Substitutions in a minibinder against a Rhizobium DUF4180 protein

The target is a DUF4180 domain-containing protein from Rhizobium.

Target sequence: MSNDIRLSHGFRVLLRNPDGKPLSAESGINDLIGQALGEAVDWVVLPVARLPEGFLTLRSGIAGAAIQKFVNYKVRIAIIGRIDAELAASKALQSFVLEANRGTTCWFLDTMEEFEAKLSAFSTPA

Starting binder sequence: MRRLSRRERRRRRDRLADRAAEILNREFREFAAGAPEDAAARLFFFYQKLFQLVLEAIDRAVQ

Co-folded model of the target and the binder:
Amino acid sequence: MSNDIRLSHGFRVLLRNPDGKPLSAESGINDLIGQALGEAVDWVVLPVARLPEGFLTLRSGIAGAAIQKFVNYKVRIAIIGRIDAELAASKALQSFVLEANRGTTCWFLDTMEEFEAKLSAFSTPA
Amino acid sequence: MRRLSRRERRRRRDRLADRAAEILNREFREFAAGAPEDAAARLFFFYQKLFQLVLEAIDRAVQ
């Protein structure tokens, strides 16, 4: 299989291949959720290179629509990779990433190591 | 009034949640289209929070 499913800190995690094309904004996100539900995963790890075009432009509605679906179907996503240029260009994106990382549905992290660390802390009662 | 099975309640819940998300995202795009960047960010967070509240209400109603 081109995708990898692992157990991490009690969660089933779907790792998406970084070498694929960007997902389409609607059908690609729907397919991702369908795969997550079909494999009964709790978390999807998506490399930044796989994000739909316009996802990081908040007014496009692409990120918002995707997050609403993840919340609705109880599938969480971690977007892995650096987005320094995009953050530098948009204060709205900076605010969004900060708030997303304070929540439990969508995380923006630089590396898999950061994801594992954050997931470990998430599995520990507050 | 007829009773719904667990599967029927889940399907109803999903339809309501998807419909709510469609409406809220469309309204967000409409209001954000001409908004300054900071206002668009605040609108984004408002609609995400509103969706969470609507989803909680839907879950309680179909439980």

All structures and effects on binding described here are computed predictions, and none is a measurement.

Round 1 makes three substitutions in the binder's second helix: glutamate 37 to tyrosine, phenylalanine 45 to asparagine and leucine 55 to tryptophan. Glu37 forms a salt bridge with target Arg59 and a hydrogen bond with target Ser90, Phe45 lies against the target's Ser95, Phe96 and Glu99, and Leu55 meets target Val71. Computed binding goes down sharply, and the starting design remains the incumbent. The variant has no reliable placement on the target. Losing the salt bridge may contribute, but the three effects cannot be separated.

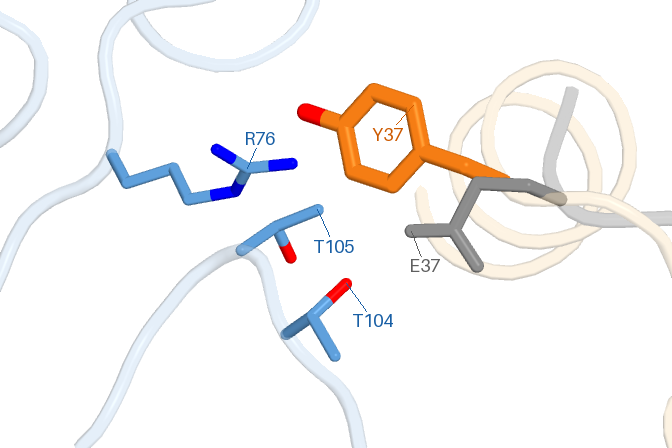
Glutamate 37 to tyrosine, with the earlier binder overlaid on the new pose near target Arg76, Thr104 and Thr105; old side chains are gray, new ones orange and target residues blue. Only one of the repeated predictions is pictured each time, with dashes for its possible hydrogen bonds; only those that persist from model to model count as bonds in the text.

Round 2 changes alanine 40 to valine in the second helix, where the alanine only grazes target Arg59. The substitution is predicted to boost binding greatly, and this design becomes the incumbent. Val40 rests against the target's Leu58, Arg59 and Ala92. Its branched, nonpolar side chain probably fills space that alanine's methyl group leaves open.

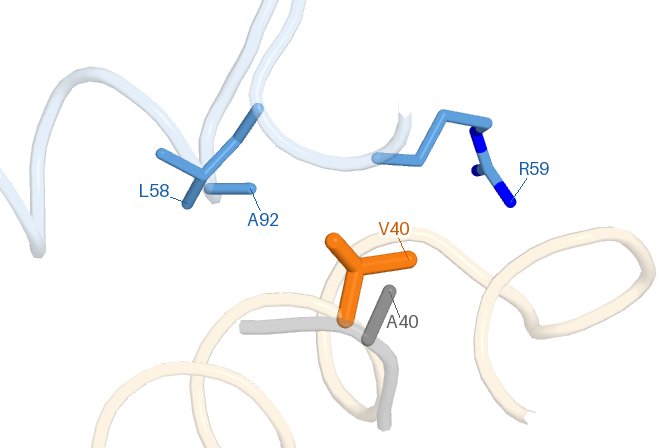
Alanine 40 to valine, with target Leu58, Arg59 and Ala92.

Round 3 combines alanine 21 to serine and asparagine 25 to histidine in the first helix with phenylalanine 45 to tryptophan. Ala21 touches target Gln68, Asn25 touches target Gly61 and Ala65, and Phe45 covers target Ser95, Phe96 and Glu99. Computed binding drops far below the incumbent's. Ser21 hydrogen-bonds to target Gln68 and His25 to the backbone of target Gly61, while Trp45 trades target Ser95 for Ala100 and binder Arg29 loses target Gly61. The larger side chains may disturb the fit by more than the new hydrogen bonds repay.

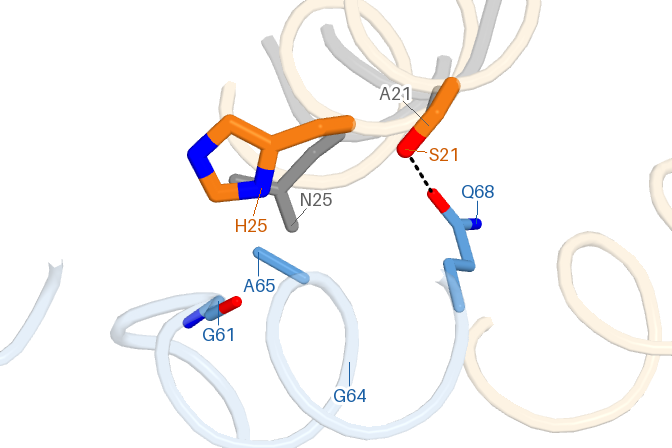
Asparagine 25 to histidine and alanine 21 to serine, with target Gly61, Gly64, Ala65 and Gln68.

Round 4 tries arginine 13 to proline, arginine 29 to aspartate and glutamate 37 to methionine. In the first helix, Arg13 hydrogen-bonds to target Asn72 and Arg29 leans on target Ser60 and Gly61; in the second, Glu37 pairs with target Arg59. Together they are predicted to diminish binding severely. No dependable complex emerges. Proline tends to break helices and methionine cannot form a salt bridge, so there is more than one plausible cause.

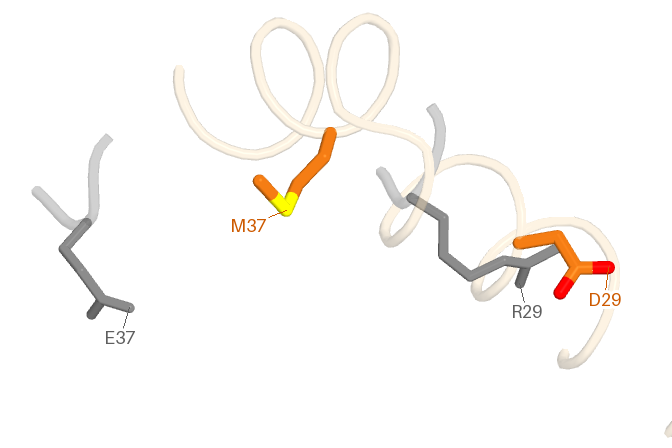
Glutamate 37 to methionine and arginine 29 to aspartate, with the earlier binder overlaid on the new pose.

Round 5 changes glutamine 48 to arginine. From the second helix, Gln48 hydrogen-bonds to the backbone of target Gly64. Computed binding goes down. Arg48 loses that bond and only brushes target Ile67, which suggests that a long, charged side chain finds no useful partner beside this nonpolar residue.

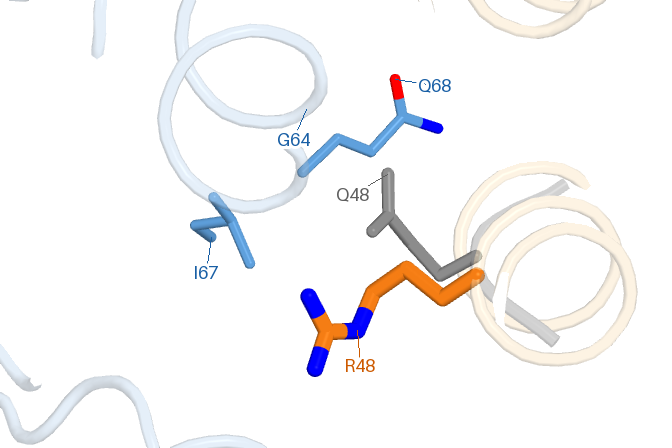
Glutamine 48 to arginine, with target Gly64, Ile67 and Gln68.

Round 6 brings together aspartate 18 to valine, alanine 21 to threonine and phenylalanine 44 to glycine. Asp18 makes marginal contact with target Asn72 and Tyr73, Ala21 meets target Gln68, and Phe44 sits among target Leu58, Gly64 and Phe96. The result is a large fall in computed binding, with the binder's position left uncertain. Glycine removes an aromatic ring from a hydrophobic patch and may loosen the second helix, making it a likely contributor, though it is not tested alone.

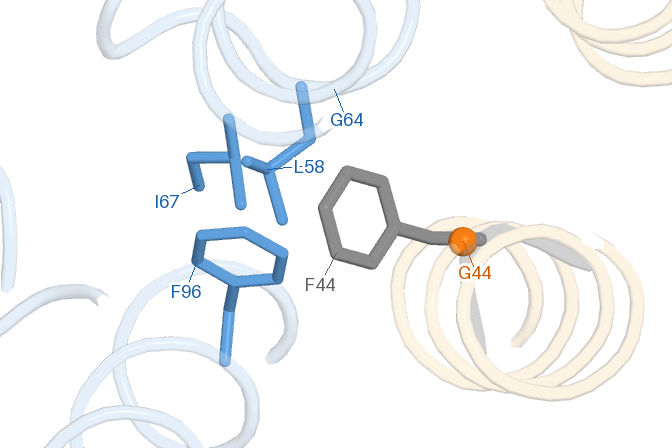
Phenylalanine 44 to glycine, with target Leu58, Gly64, Ile67 and Phe96.

Round 7 changes glutamate 37 to aspartate. Besides its salt bridge to target Arg59, Glu37 hydrogen-bonds to the target's Ser90 and Ala92 backbone. This substitution is predicted to diminish binding. Asp37 bonds to the backbone of target Lys91 and Ala92 but gives up target Arg59 and Ser90. The charge is unchanged, so in this design the cost probably comes from a reach that is shorter by one methylene group.

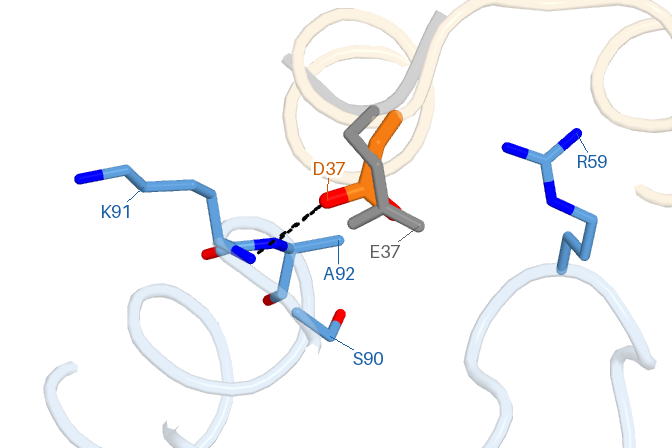
Glutamate 37 to aspartate, with target Arg59, Ser90, Lys91 and Ala92.

Round 8 tests glutamate 37 to methionine, phenylalanine 45 to threonine and glutamine 48 to tyrosine. On the target, the old residues engage Arg59 and Ser90, the surface around Phe96, and the Gly64 backbone, respectively. Computed binding goes down steeply. The modelled arrangement is too uncertain to read for contacts; altering so much of the second helix's binding face may leave too little to position it.

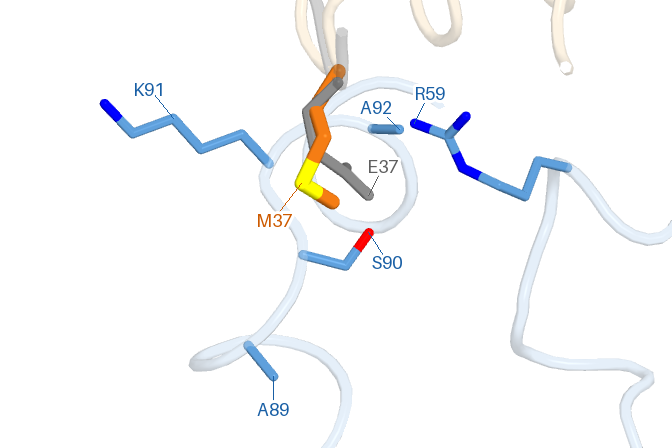
Glutamate 37 to methionine, with target Arg59 and Ala89 through Ala92.

Round 9 makes arginine 29 to alanine, alanine 32 to leucine and phenylalanine 44 to serine. Arg29 contacts target Ser60 and Gly61, Ala32 bonds through its backbone to target Arg59, and Phe44 lies against target Leu58, Gly64 and Phe96. The set is predicted to diminish binding heavily, and the binder finds no well-defined seat. As in round 6, a small residue replaces Phe44, which is consistent with a need for the ring, although other substitutions again accompany it.

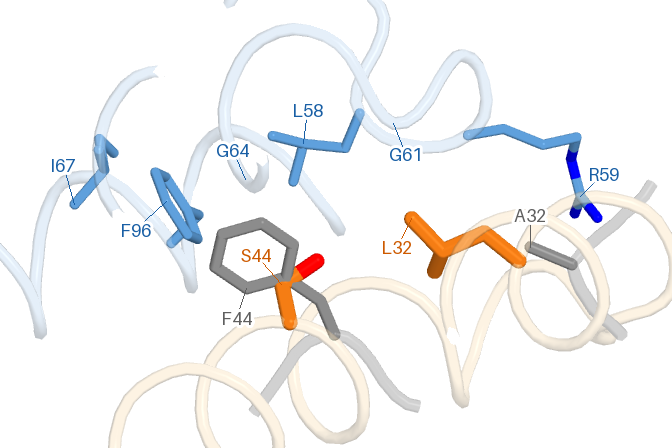
Phenylalanine 44 to serine and alanine 32 to leucine, with target Leu58, Arg59, Gly61, Gly64, Ile67 and Phe96.

Round 10 combines aspartate 14 to asparagine, phenylalanine 45 to arginine and glutamine 48 to methionine. Asp14, in the first helix, rests on target Tyr73, Phe45 covers target Ser95, Phe96 and Glu99, and Gln48 bonds to the backbone of target Gly64. Computed binding goes up, and all three join Val40 in the incumbent. Asn14 stays on target Tyr73, Arg45 hydrogen-bonds to target Ser95, and Met48 lies along target Ile67 and Gln68, while binder Val40 loses target Leu58. Flexible, nonpolar methionine plausibly suits the isoleucine better than arginine does in round 5, but the gain belongs to the set.

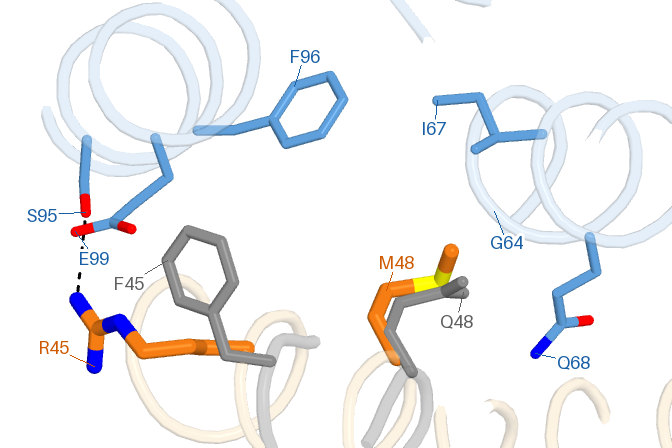
Phenylalanine 45 to arginine and glutamine 48 to methionine, with target Gly64, Ile67, Gln68, Ser95, Phe96 and Glu99.

Round 11 tries phenylalanine 28 to tryptophan, glycine 34 to tryptophan and phenylalanine 44 to valine. Phe28 reaches from the first helix to target Leu58, Arg59 and Gly61, Gly34 in the binder's loop skims target Arg59, and Phe44 meets target Leu58, Gly64 and Phe96. Computed binding falls a long way. Trp28 exchanges its packing for a hydrogen bond to the backbone of target Leu58, Trp34 finds no lasting contact, and Val44 keeps only target Phe96. Binder Asn25 also loses target Gly61. Poorer hydrophobic cover around target Leu58 is a likely cause.

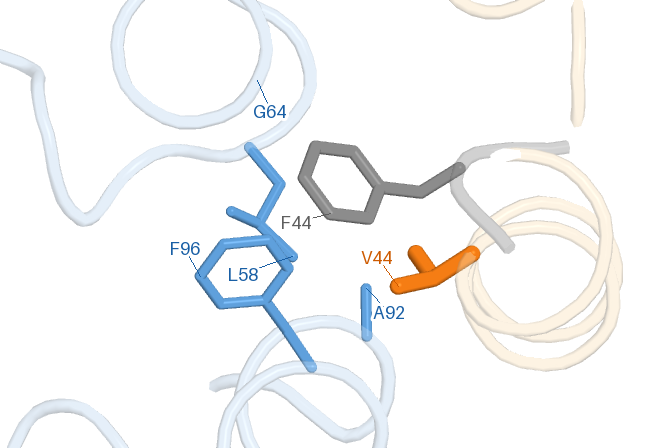
Phenylalanine 44 to valine, with target Leu58, Gly64, Ala92 and Phe96.

Round 12 changes alanine 35 to lysine in the binder's loop, where the alanine's backbone hydrogen-bonds to target Arg59. This alone is predicted to diminish binding greatly. There is no trustworthy pose to inspect, but a positive charge placed beside the target's arginine could repel it and upset the bonds it makes with the binder.

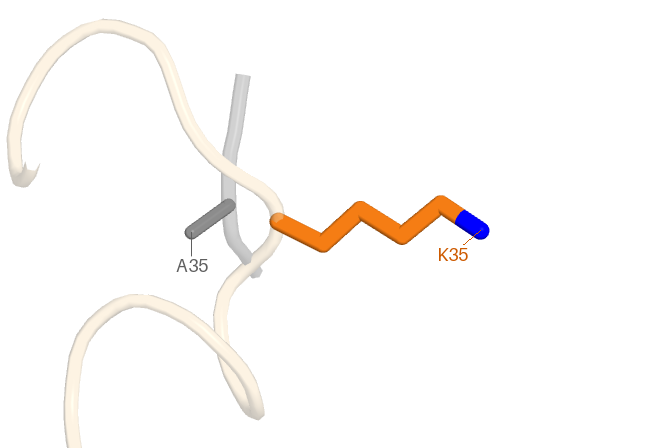
Alanine 35 to lysine, with the earlier binder overlaid on the new pose.

Round 13 alters the first helix with aspartate 18 to glutamate, arginine 19 to glutamate and alanine 21 to glycine. In the incumbent, Asp18 forms a salt bridge with target Lys69 and hydrogen-bonds to target Asn72 and Tyr73, Arg19 has no persistent target contact, and Ala21 touches target Gln68. The combination is predicted to boost binding and is carried forward. Glu18 keeps only the bond to target Tyr73, Glu19 stays out of contact, and the Gly21 backbone bonds to target Gln68. Elsewhere, binder Tyr47 now meets target Gly64 and hydrogen-bonds to target Gln68, and binder Arg45 swaps target Ser95 for a salt bridge with target Glu99. Binder Asn25 and Met48 lose some packing. Removing the methyl group at position 21 may let the helices settle differently around the target's glutamine, though no variant isolates this.

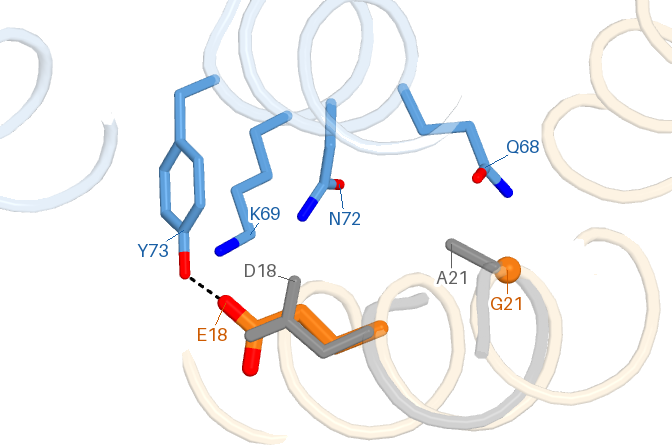
Aspartate 18 to glutamate and alanine 21 to glycine, with target Gln68, Lys69, Asn72 and Tyr73.

Round 14 tests alanine 35 to tryptophan, glutamate 37 to tryptophan and valine 40 to aspartate. All three old residues contact target Arg59; Glu37 also bonds to target Ser90, Lys91 and Ala92, and Val40 touches target Ala92. Computed binding goes down drastically, and the complex is poorly defined. Bulky rings may crowd this corner, and aspartate puts a charge where nonpolar valine is favored in round 2.

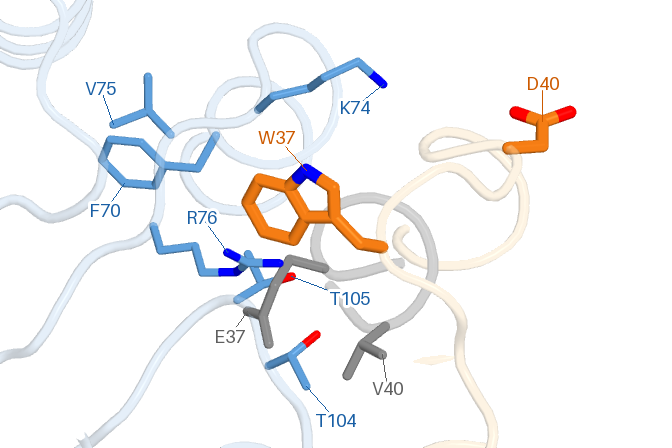
Glutamate 37 to tryptophan and valine 40 to aspartate, with the earlier binder overlaid on the new pose near target Phe70, Lys74, Val75, Arg76, Thr104 and Thr105.

Round 15 changes leucine 24 to tyrosine, at a first-helix position in faint contact with target Gln68. A large drop in computed binding follows. Tyr24 touches that glutamine just as lightly, but binder Gly21 and Tyr47 lose their hydrogen bonds to it, and the contacts that binder Asn25, Arg45 and Met48 give up in round 13 return. The larger ring seems to act indirectly, undoing much of that round's rearrangement.

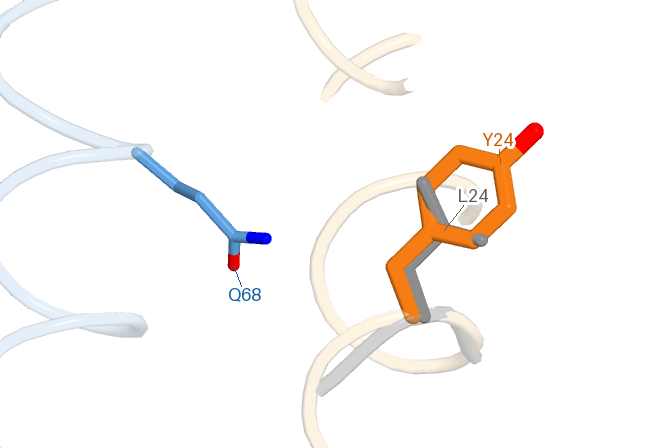
Leucine 24 to tyrosine, with target Gln68.

Round 16 combines glutamate 22 to arginine, alanine 35 to isoleucine and glutamate 37 to aspartate. Glu22, in the first helix, scarcely reaches target Gln68, while Ala35 and Glu37 both hold target Arg59. Computed binding is about unchanged, so the incumbent stays. Arg22 makes no stable contact, and Ile35 preserves the backbone bond. Asp37 lacks the salt bridge but bonds to the target's Ser90 and the backbone of its Lys91 and Ala92. Keeping the serine bond may be why aspartate is tolerated here and not in round 7, although the surrounding sequence also differs.

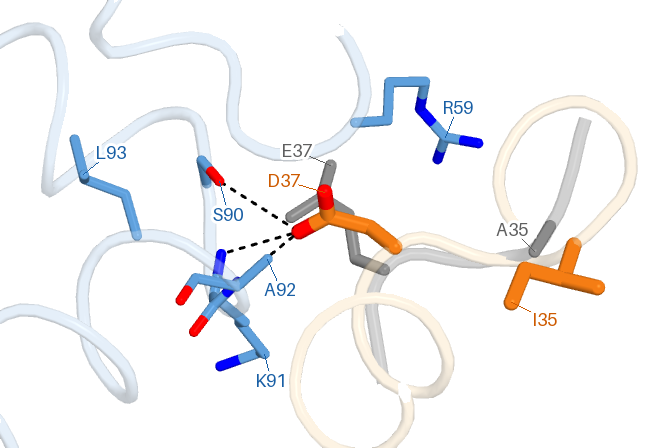
Glutamate 37 to aspartate and alanine 35 to isoleucine, with target Arg59 and Ser90 through Leu93.

Round 17 takes alanine 35 to isoleucine by itself, at the loop position whose backbone bonds to target Arg59. Predicted binding holds roughly level, and the substitution is not kept. The backbone bond survives, though binder Glu37 loses some contact with target Ser90 and Lys91. Since a larger nonpolar residue fits, lysine's effect in round 12 more likely reflects charge or length than bulk alone.

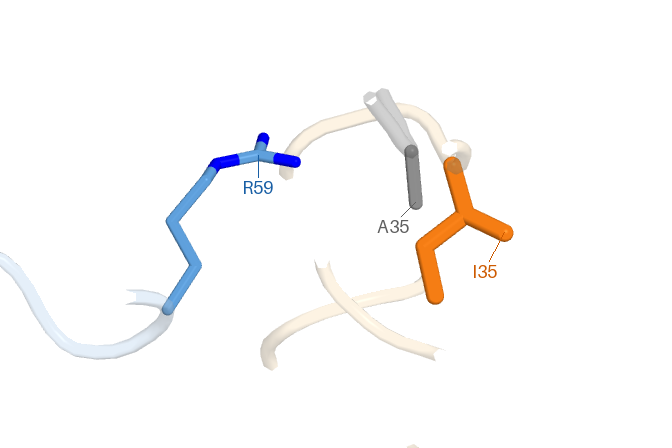
Alanine 35 to isoleucine, with target Arg59.

Round 18 changes glutamate 22 to threonine, where the glutamate only grazes target Gln68. Computed binding hardly moves, and the incumbent is retained. Thr22 makes the same glancing contact, suggesting that this position contributes little to the interface.

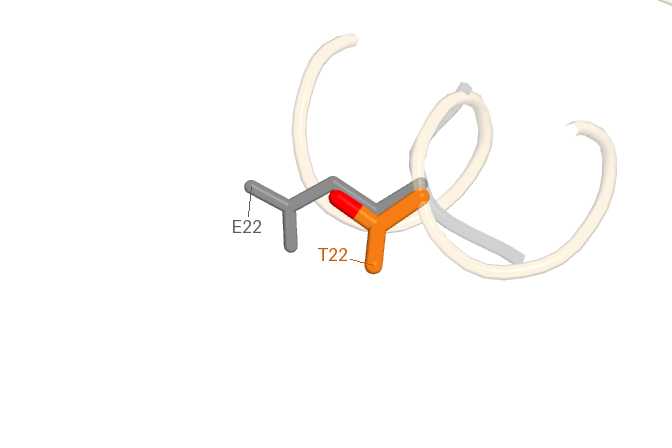
Glutamate 22 to threonine on the binder.

The best design overall is the incumbent from round 13, with a confidently modelled interface and computed binding far above that of the start. It carries aspartate 14 to asparagine, aspartate 18 to glutamate, arginine 19 to glutamate, alanine 21 to glycine, alanine 40 to valine, phenylalanine 45 to arginine and glutamine 48 to methionine.

Final binder sequence: MRRLSRRERRRRRNRLAEEAGEILNREFREFAAGAPEDAVARLFRFYMKLFQLVLEAIDRAVQ

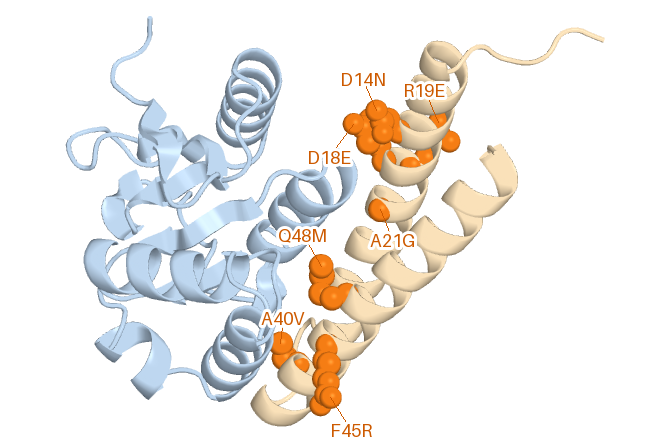
The whole final complex, with the target in pale blue, the binder in pale orange and the side chains that differ from the start as orange spheres.

Against this target, the predictions favor a hydrophobic center made of binder Phe28, Val40 and Phe44, covering the target's Leu58, Arg59, Ala92 and Phe96. A compact, branched side chain at position 40 has the clearest support, since valine gives a large predicted gain by itself. Beside this center, the predictions favor backbone hydrogen bonds from binder positions 32 and 35 to target Arg59, and an acidic residue at 37 facing target Ser90 through Ala92. Glutamate is the safer choice there and also reaches the target's arginine.

Around target Gln68, the favored arrangement has glycine at binder position 21, a hydrogen-bonding Tyr47, and nonpolar Met48 and Phe51 against target Ile67 and Val71. Polar residues complete the interface: binder Arg45 pairs with target Glu99, and binder Arg13, Asn14 and Glu18 meet target Asn72 and Tyr73. The substitutions among these are supported only as groups.

The predictions argue against lysine at binder position 35, arginine at 48 and tyrosine at 24, each tested alone. Every combination that shrinks Phe44 or removes the acid at 37 also lowers computed binding greatly. Threonine at 22 and isoleucine at 35 are tolerated but bring no predicted gain.